Engineer: The target is the Helicobacter protein known as bacterial surface protein 26-residue.

Target sequence: MSKKIYKPQTKEELENLVNDESIHLGDIDTSAIDYMAFLFRDSTRKDFSGIESWDVSNVTNMGYMFSGAKFFNADISKWNVSKVTYMGYMFENAKSFNQPLNSWDVSNVTIMAYMFSGAKSFNQPLDSWDTSNVTNMAGMFGDATSFNQPLESWDISNVEYIAYMLSGAESFNQSLESWNLTIRERKICFG

Starting minibinder: MKELNEKFIKFLKKLPKKDREKYISQYVKKHGDDKEKLFEELNEVAFNYNDVDIMMTLHKVVYGK

This is the structural model for those sequences.
């Protein structure tokens, strides 16, 4: 029974609601919101229950949304992210996060820089992602120490920035031969 | 301050990319009593102009990465 109590019309109204931890996230109708960058950055919130039900279908920017949210681990696999264009830093240092994302339509995303940097628990398949519009993957899995999933299916033909993409990804042991990286590009990618 | 931030982003867009870091550093020193809040405000303006280079340069100046 998920009757929504609050319907914020601005990002500021949504911020005020989520910063009040007495408010259950499932009581918030997010359908009017198109900008969610920074929303839970450095959040110490432990209970994210209800966020799974959020309507994010109008959101265009999720940059830094859970950056530093050390207890965040809600199942957001059903979110419709098809209008999002920017996911930079989205799970940076989200140290507990390890939920499936392979069902996400990321085909409009252009920036994935540092998206899982320091996401030390994250190890979910991403091989179904359409990355053909991504131009920046710098640092994407930097220090993502548990990450070990195949990435060869990704279209990286438009990626301009790949530096440190897998730097410190200590568990990563997958082939990237299909990417046809030069020796220099491979060295920068793992640097 | 929203109006000043927009004018600043428009100024940065006219500069060669190599010169942006210097002026961002100066702006953060002058107006960044709360550097984190200033970063969020400038990042939003840069996003609205679809200027990824400015967004990434802002991050580098504020966070050193």
């Amino acid at each position: 029974m998920s009757k929504k109590i609050y319907k914020p019309q601005t990002k500021e109204e949504l911020e005020n609601l989520v910063n009040d931890e007495s408010i259950h996230l499932g009581d918030i109708d997010t359908s009017a919101i198109d900008y969610m960058a920074f929303l839970f950055r450095d959040s110490t919130r432990k209970d994210f229950s209800g966020i799974e039900s959020w309507d994010v279908s109008n959101v265009t920017n999720m940059g830094y949304m859970f950056s530093g949210a050390k207890f965040f681990n809600a199942d957001i696999s059903k979110w419709n992210v098809s209008k999002v264009t920017y996911m930079g830093y989205m799970f940076e240092n989200a140290k507990s996060f390890n939920q499936p994302l392979n069902s996400w339509d990321v085909s409009n995303v252009t920036i994935m820089a540092y998206m899982f940097s320091g996401a030390k628990s994250f190890n979910q398949p991403l091989d179904s992602w359409d990355t053909s519009n991504v131009t920046n993957m710098a640092g994407m899995f930097g220090d993502a120490t548990s990450f070990n999933q195949p990435l060869e299916s990704w279209d990286i033909s438009n990626v301009e920035y790949i530096a440190y993409m897998l730097s410190g990804a200590e568990s990563f042991n997958q082939s990237l031969e299909s990417w046809n990286l030069t020796i220099r590009e491979r060295k920068i990618c793992f640097g | 301050m929203k109006e000043l931030n927009e004018k600043f982003i428009k100024f940065l867009k006219k500069l060669p990319k190599k010169d942006r870091e210097k002026y961002i550093s100066q702006y953060v020193k002058k107006h960044g009593d709360d550097k984190e809040k200033l970063f969020e405000e400038l990042n939003e303006v840069a996003f609205n102009y679809n200027d990824v280079d400015i967004m990434m340069t802002l991050h580098k100046v504020v966070y050193g990465k």

Analyst: Every structure and binding effect here is a computed estimate, not a measurement.

Engineer: The first trial is E to A at position 44, in binder helix 3. The glutamate lies against target K11 and Y35, forming a salt bridge with the lysine. Characterise the predicted outcome.

Analyst: Greatly impaired binding is predicted, so the starting design remains the baseline. The variant has no reliable placement on the target. Alanine probably lacks both the reach and the charge for this patch.

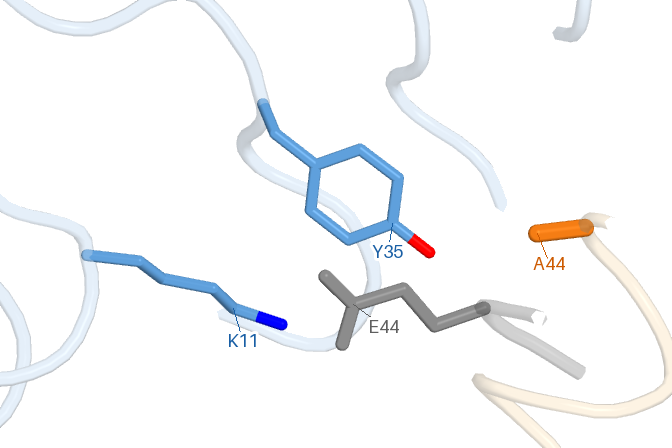
E to A at position 44 beside target K11 and Y35, with the old side chain gray, the new one orange and target residues blue. Each close-up shows one of several predicted models, with close polar atoms joined by dashes; a bond that most other predictions lack is treated as absent in the text.

Engineer: Next come E to I at position 40 and E to F at position 44. Binder E40, also in helix 3, touches target F38 and pairs with R41, while E44 meets target K11 and Y35. Does the variant retain, exceed or fall short of the baseline's binding?

Analyst: It falls far short in the prediction and is dropped. No dependable bound structure emerges. Hydrophobic bulk may be a poor substitute for acids facing positive charges, though the two effects can't be separated here.

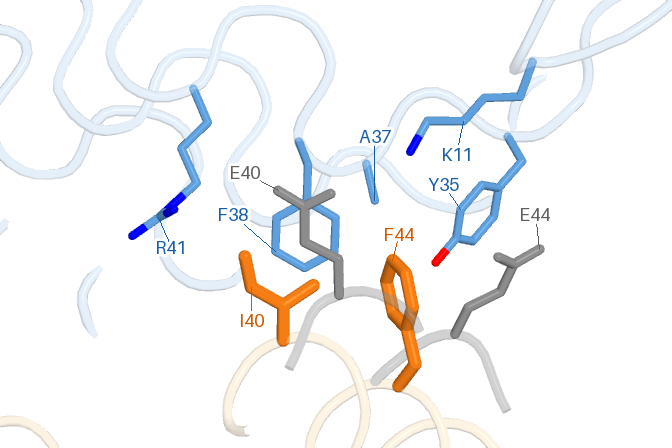
E to I at position 40 and E to F at position 44, with target K11, Y35, F38 and R41.

Engineer: In helix 4, binder V52 rests on target I111, and binder M55 on target Y86. In what direction, if any, would V to I at position 52 with M to I at position 55 move binding?

Analyst: Downward, as modelled, so the baseline stands. The docking is uncertain, leaving no contacts to explain the loss or single out either mutation.

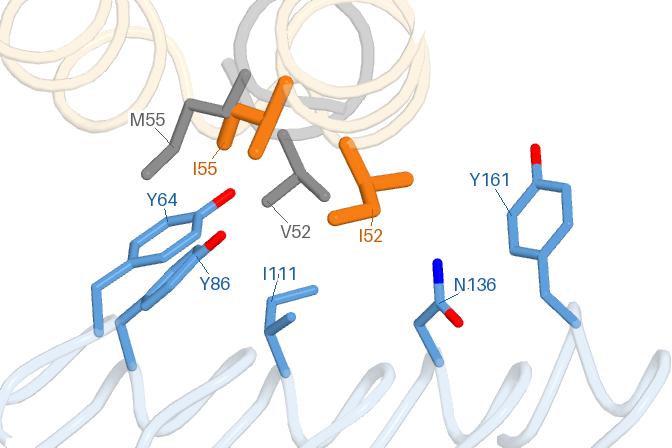
V to I at position 52 and M to I at position 55, with target Y64, Y86 and I111.

Engineer: Binder E36, in helix 3, forms a salt bridge with target R41 and sits near target D42. What is your verdict on E to D at position 36: a help, a hindrance or neither?

Analyst: A help to predicted binding, and D36 joins the baseline. It only grazes R41, while binder Y63 now packs against that arginine and binder E40 stops doing so. The shorter acid may ease repulsion from D42.

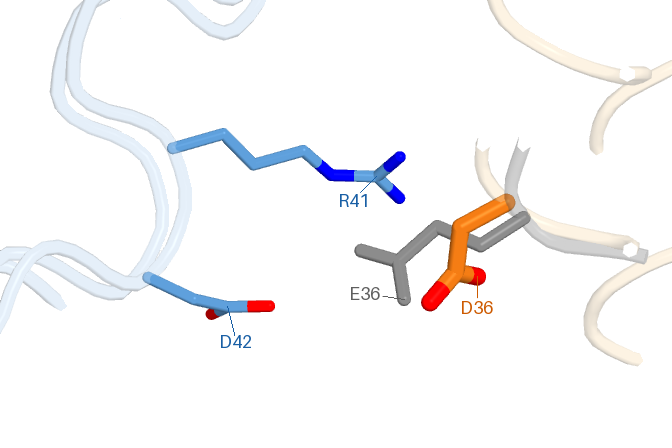
E to D at position 36, with target R41 and D42.

Engineer: Binder Y63, in helix 4, also hydrogen-bonds to target R41, and the terminal K65 pairs with target E92. Characterise the outcome of Y to F at position 63 with K to T at position 65.

Analyst: Impaired binding is expected, and neither is kept. F63 just brushes R41 and T65 just brushes target Y114, although binder E40 regains its packing on R41. Losing the hydrogen bond, the salt bridge or both is the likely cost.

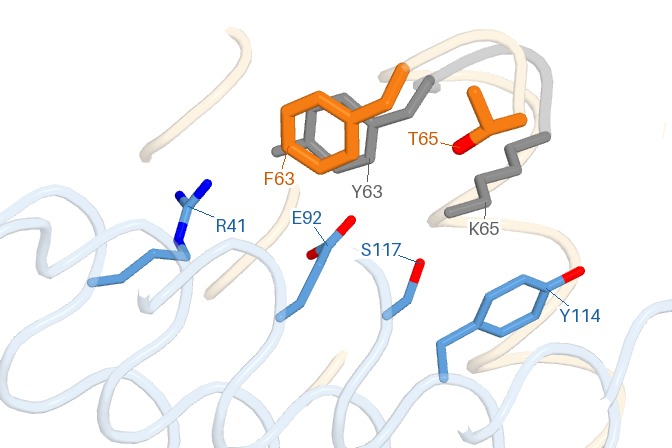
Y to F at position 63 and K to T at position 65, with target R41, E92 and Y114.

Engineer: Now F to H at position 39 with E to Q at position 44. Binder F39, in helix 3, sits against target F38 and Y64, and in this baseline E44 touches target Y35. Is binding retained, exceeded or reduced?

Analyst: Sharply reduced in the prediction, so both are discarded. The binder finds no convincing position. A more polar ring or the missing charge could be responsible.

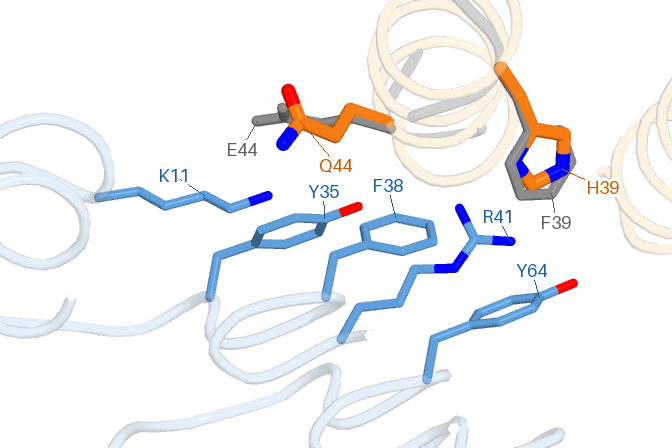
F to H at position 39 and E to Q at position 44, overlaid on the earlier pose, with target K11, Y35, F38 and Y64.

Engineer: Which way, if any, does E to Q at position 44 move binding alone, starting from that same contact with target Y35?

Analyst: Steeply downward, as computed, again without a trustworthy pose, so E44 stays. Glutamine is about the same size, which points to charge, perhaps attraction to target K11 even though this baseline shows no salt bridge there. This mutation could account for the previous loss by itself.

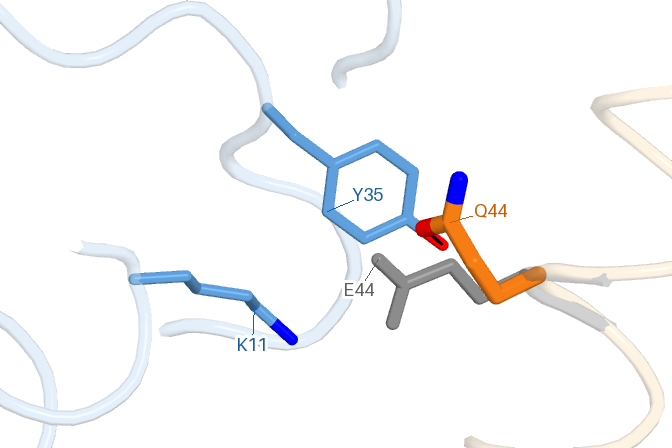
E to Q at position 44, with target K11 and Y35.

Engineer: Take V to A at position 45 with Y to A at position 49. Both are in binder helix 3, and neither consistently touches the target. Help, hindrance or neither?

Analyst: A predicted help, and both enter the baseline. The alanines make no lasting target contact either, and binder F47 loses its packing against target Y86. The contacts don't explain the gain.

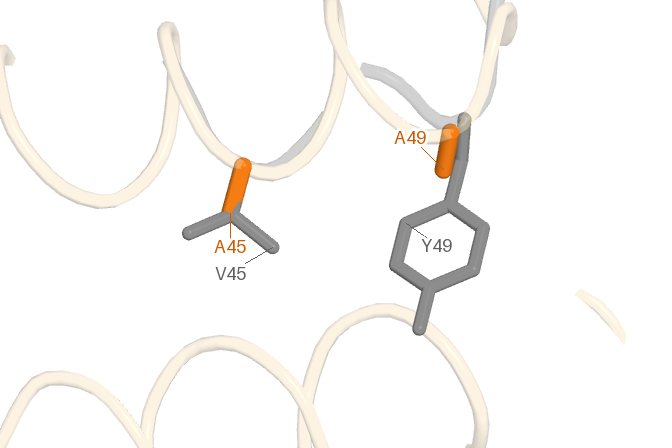
V to A at position 45 and Y to A at position 49, with no target residue near enough to draw.

Engineer: Characterise the outcome of E to V at position 40, where the glutamate touches target F38 and pairs with R41.

Analyst: Severely impaired binding is predicted, so E40 stays. There is no reliable complex to inspect, but a short, uncharged valine cannot make that salt bridge, which probably matters.

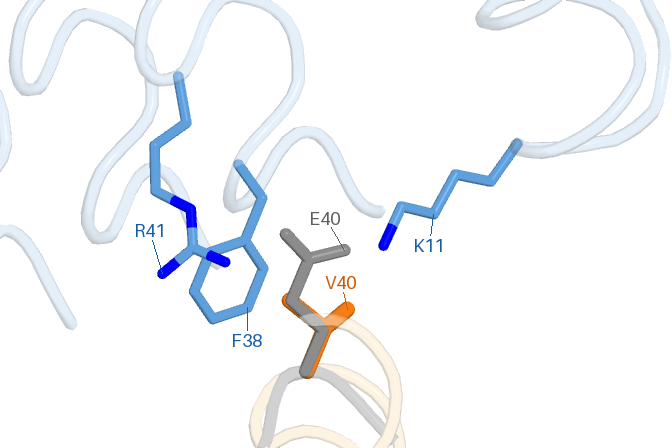
E to V at position 40, overlaid on the earlier pose, with target K11, F38 and R41.

Engineer: F to Y at position 39 alters the ring lying against target F38 and Y64. Does it match, exceed or fall short of the baseline?

Analyst: Its modelled binding falls far short, and F39 is kept. Tyrosine preserves the packing and even adds a hydrogen bond to Y64, so the contacts offer no clear cause. Possibly, taking its hydroxyl out of water costs more than the bond repays.

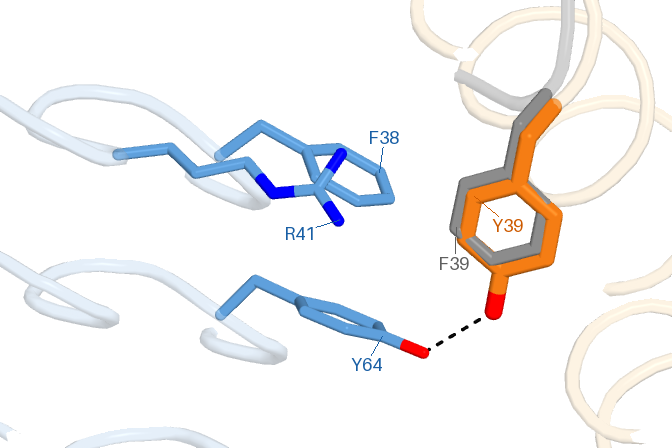
F to Y at position 39, with target F38, R41 and Y64.

Engineer: Next, F to I at position 39 with K to M at position 65. F39 has those same aromatic partners, while K65 now only skims target Y89 and Y164. Where does binding move, if anywhere?

Analyst: Far downward in the prediction, leaving the baseline as it is. No credible binding arrangement appears. I suspect the lost ring, but the mutation at 65 may contribute.

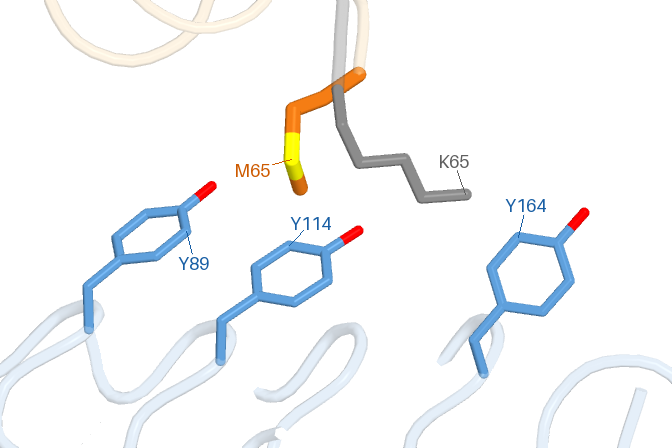
K to M at position 65, overlaid on the earlier pose, with target Y89, Y114 and Y164.

Engineer: Binder N43, in helix 3, touches target F38. Could you give me your verdict on N to F at position 43?

Analyst: A large help to predicted binding, making this the new baseline. F43 keeps the F38 contact and also reaches target Y64 and Y86. Its ring probably fills space among these aromatics that the small, polar asparagine leaves open.

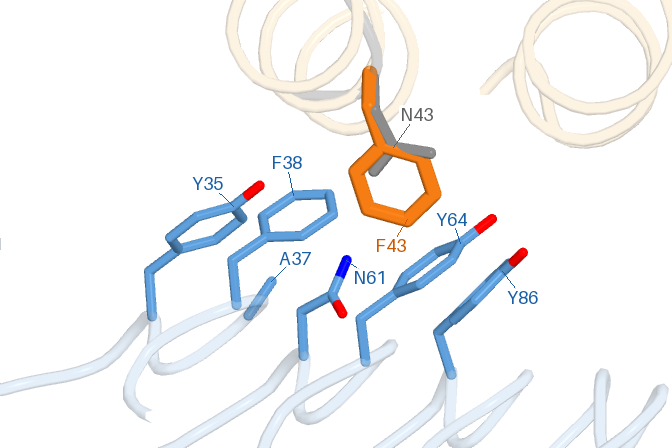
N to F at position 43, with target F38, Y64 and Y86.

Engineer: Characterise D to E at position 36 with F to Y at position 47. Binder D36 grazes target R41, and F47, in helix 3, rests on target Y35, T60 and N61.

Analyst: Impaired binding is expected, so neither carries forward. E36 recovers the R41 salt bridge but again approaches target D42. Y47 keeps the packing and adds hydrogen bonding to T60, including its backbone, while binder K65 loses the salt bridge it has with target E92 in this baseline. Undoing the earlier gain at 36 may explain the result, so the tyrosine's own effect is unclear.

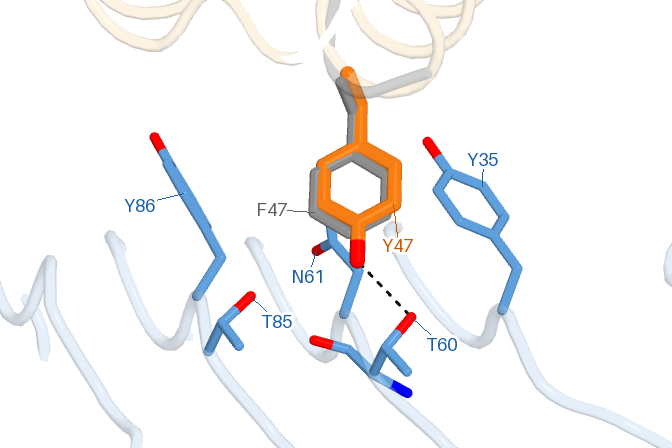
F to Y at position 47, with target Y35, T60 and N61.

Engineer: Consider E to D at position 40 with E to H at position 44. These glutamates pair with target R41 and K11 respectively, and lie against F38 and Y35. Does the variant retain, exceed or fall short of baseline binding?

Analyst: It is predicted to fall far short and is set aside. D40 keeps its packing and salt bridge, but H44 touches only Y35, and binder Y63 loses its hydrogen bond to R41. The lost charge at 44 fits the earlier trials, though D40 may share the blame.

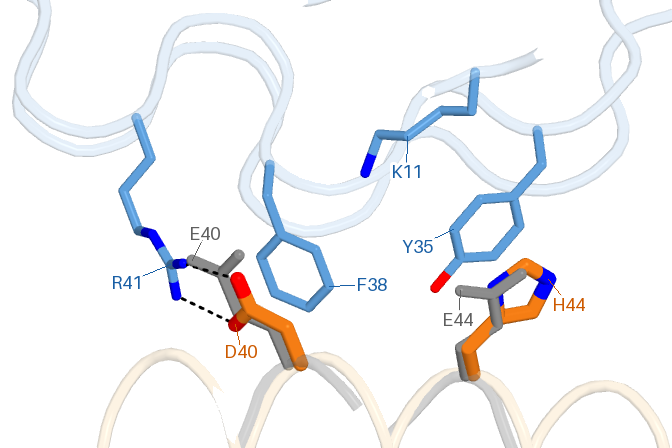
E to D at position 40 and E to H at position 44, with target K11, Y35, F38 and R41.

Engineer: Binder M55 leans on target Y86. In what direction, if any, would M to R at position 55 move binding?

Analyst: Strongly downward, as computed, so M55 stays. Arginine still touches Y86, so the contacts don't reveal why. A charge may be costly on this largely hydrophobic patch.

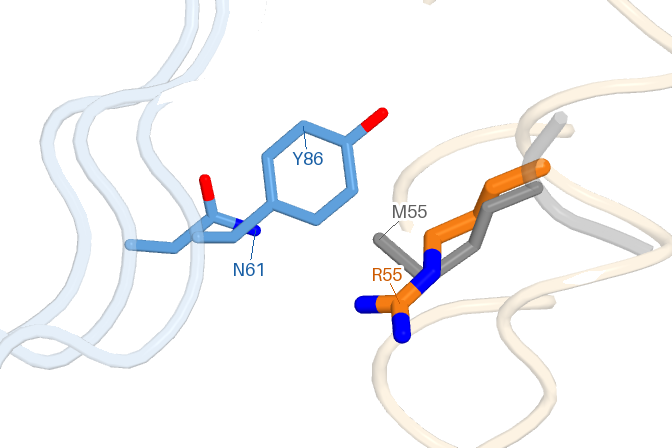
M to R at position 55, with target N61 and Y86.

Engineer: Binder F43 contacts target F38, Y64 and Y86, and binder V52 contacts target I111. Is F to V at position 43 with V to I at position 52 a help, a hindrance or neither?

Analyst: A major hindrance to modelled binding, and both are dropped. V43 reaches only F38, while I52 keeps I111 and adds Y86. Giving up the ring at 43 is the likeliest cause, although I52 is never tested alone.

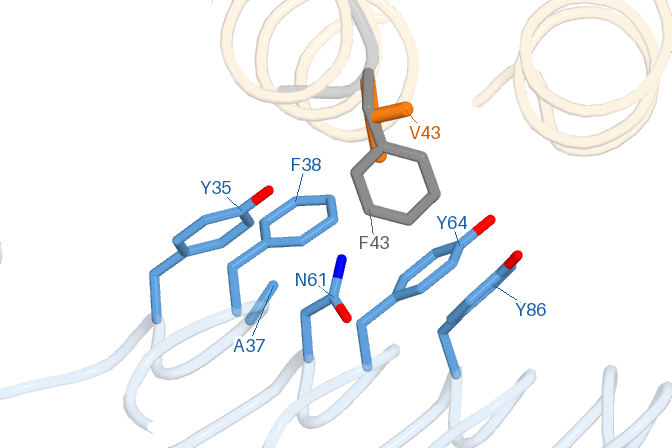
F to V at position 43, with target F38, Y64 and Y86.

Engineer: Which design comes out best overall?

Analyst: The one carrying E to D at position 36, N to F at position 43, V to A at position 45 and Y to A at position 49. It is predicted to bind far better than the start, with a confidently modelled interface.

Its sequence: MKELNEKFIKFLKKLPKKDREKYISQYVKKHGDDKDKLFEELFEAAFNANDVDIMMTLHKVVYGK

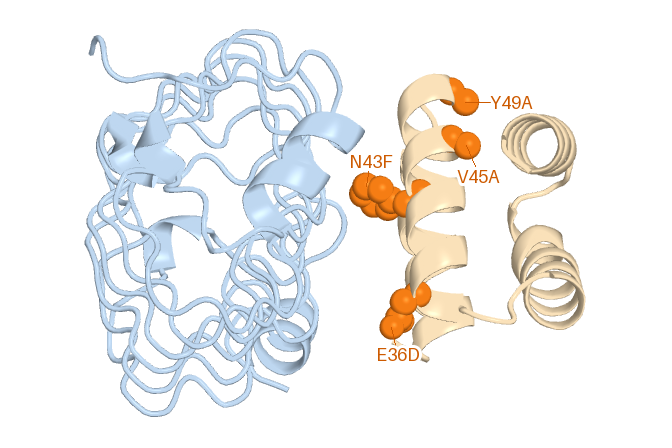
The final complex, with the target pale blue, the binder pale orange and side chains that differ from the start as orange spheres.

Engineer: What does this target want from a binder?

Analyst: The predictions favor aromatic packing flanked by salt bridges. On binder helix 3, phenylalanines at 39 and 43 cover target F38 and Y64, with 43 extending to Y86. Glutamates at 40 and 44 meet target R41 and K11, and binder F47 lies across target Y35, T60 and N61.

On helix 4, the favored design has hydrophobic V52 against target I111, and M55 and M56 against target Y86. Binder H59 hydrogen-bonds to target Y64 and Y89, binder Y63 does so to target R41, and the terminal K65 pairs with target E92. Positions 56 and 59 are never varied, so their preferences are unknown. Aspartate is preferred to glutamate at 36, and the alanines at 45 and 49 are favored as a pair.

The predictions argue against removing the acid at 40 or 44, shrinking the ring at 43, or placing tyrosine at 39 or arginine at 55. An added hydrogen bond alone is no reason to expect tighter binding.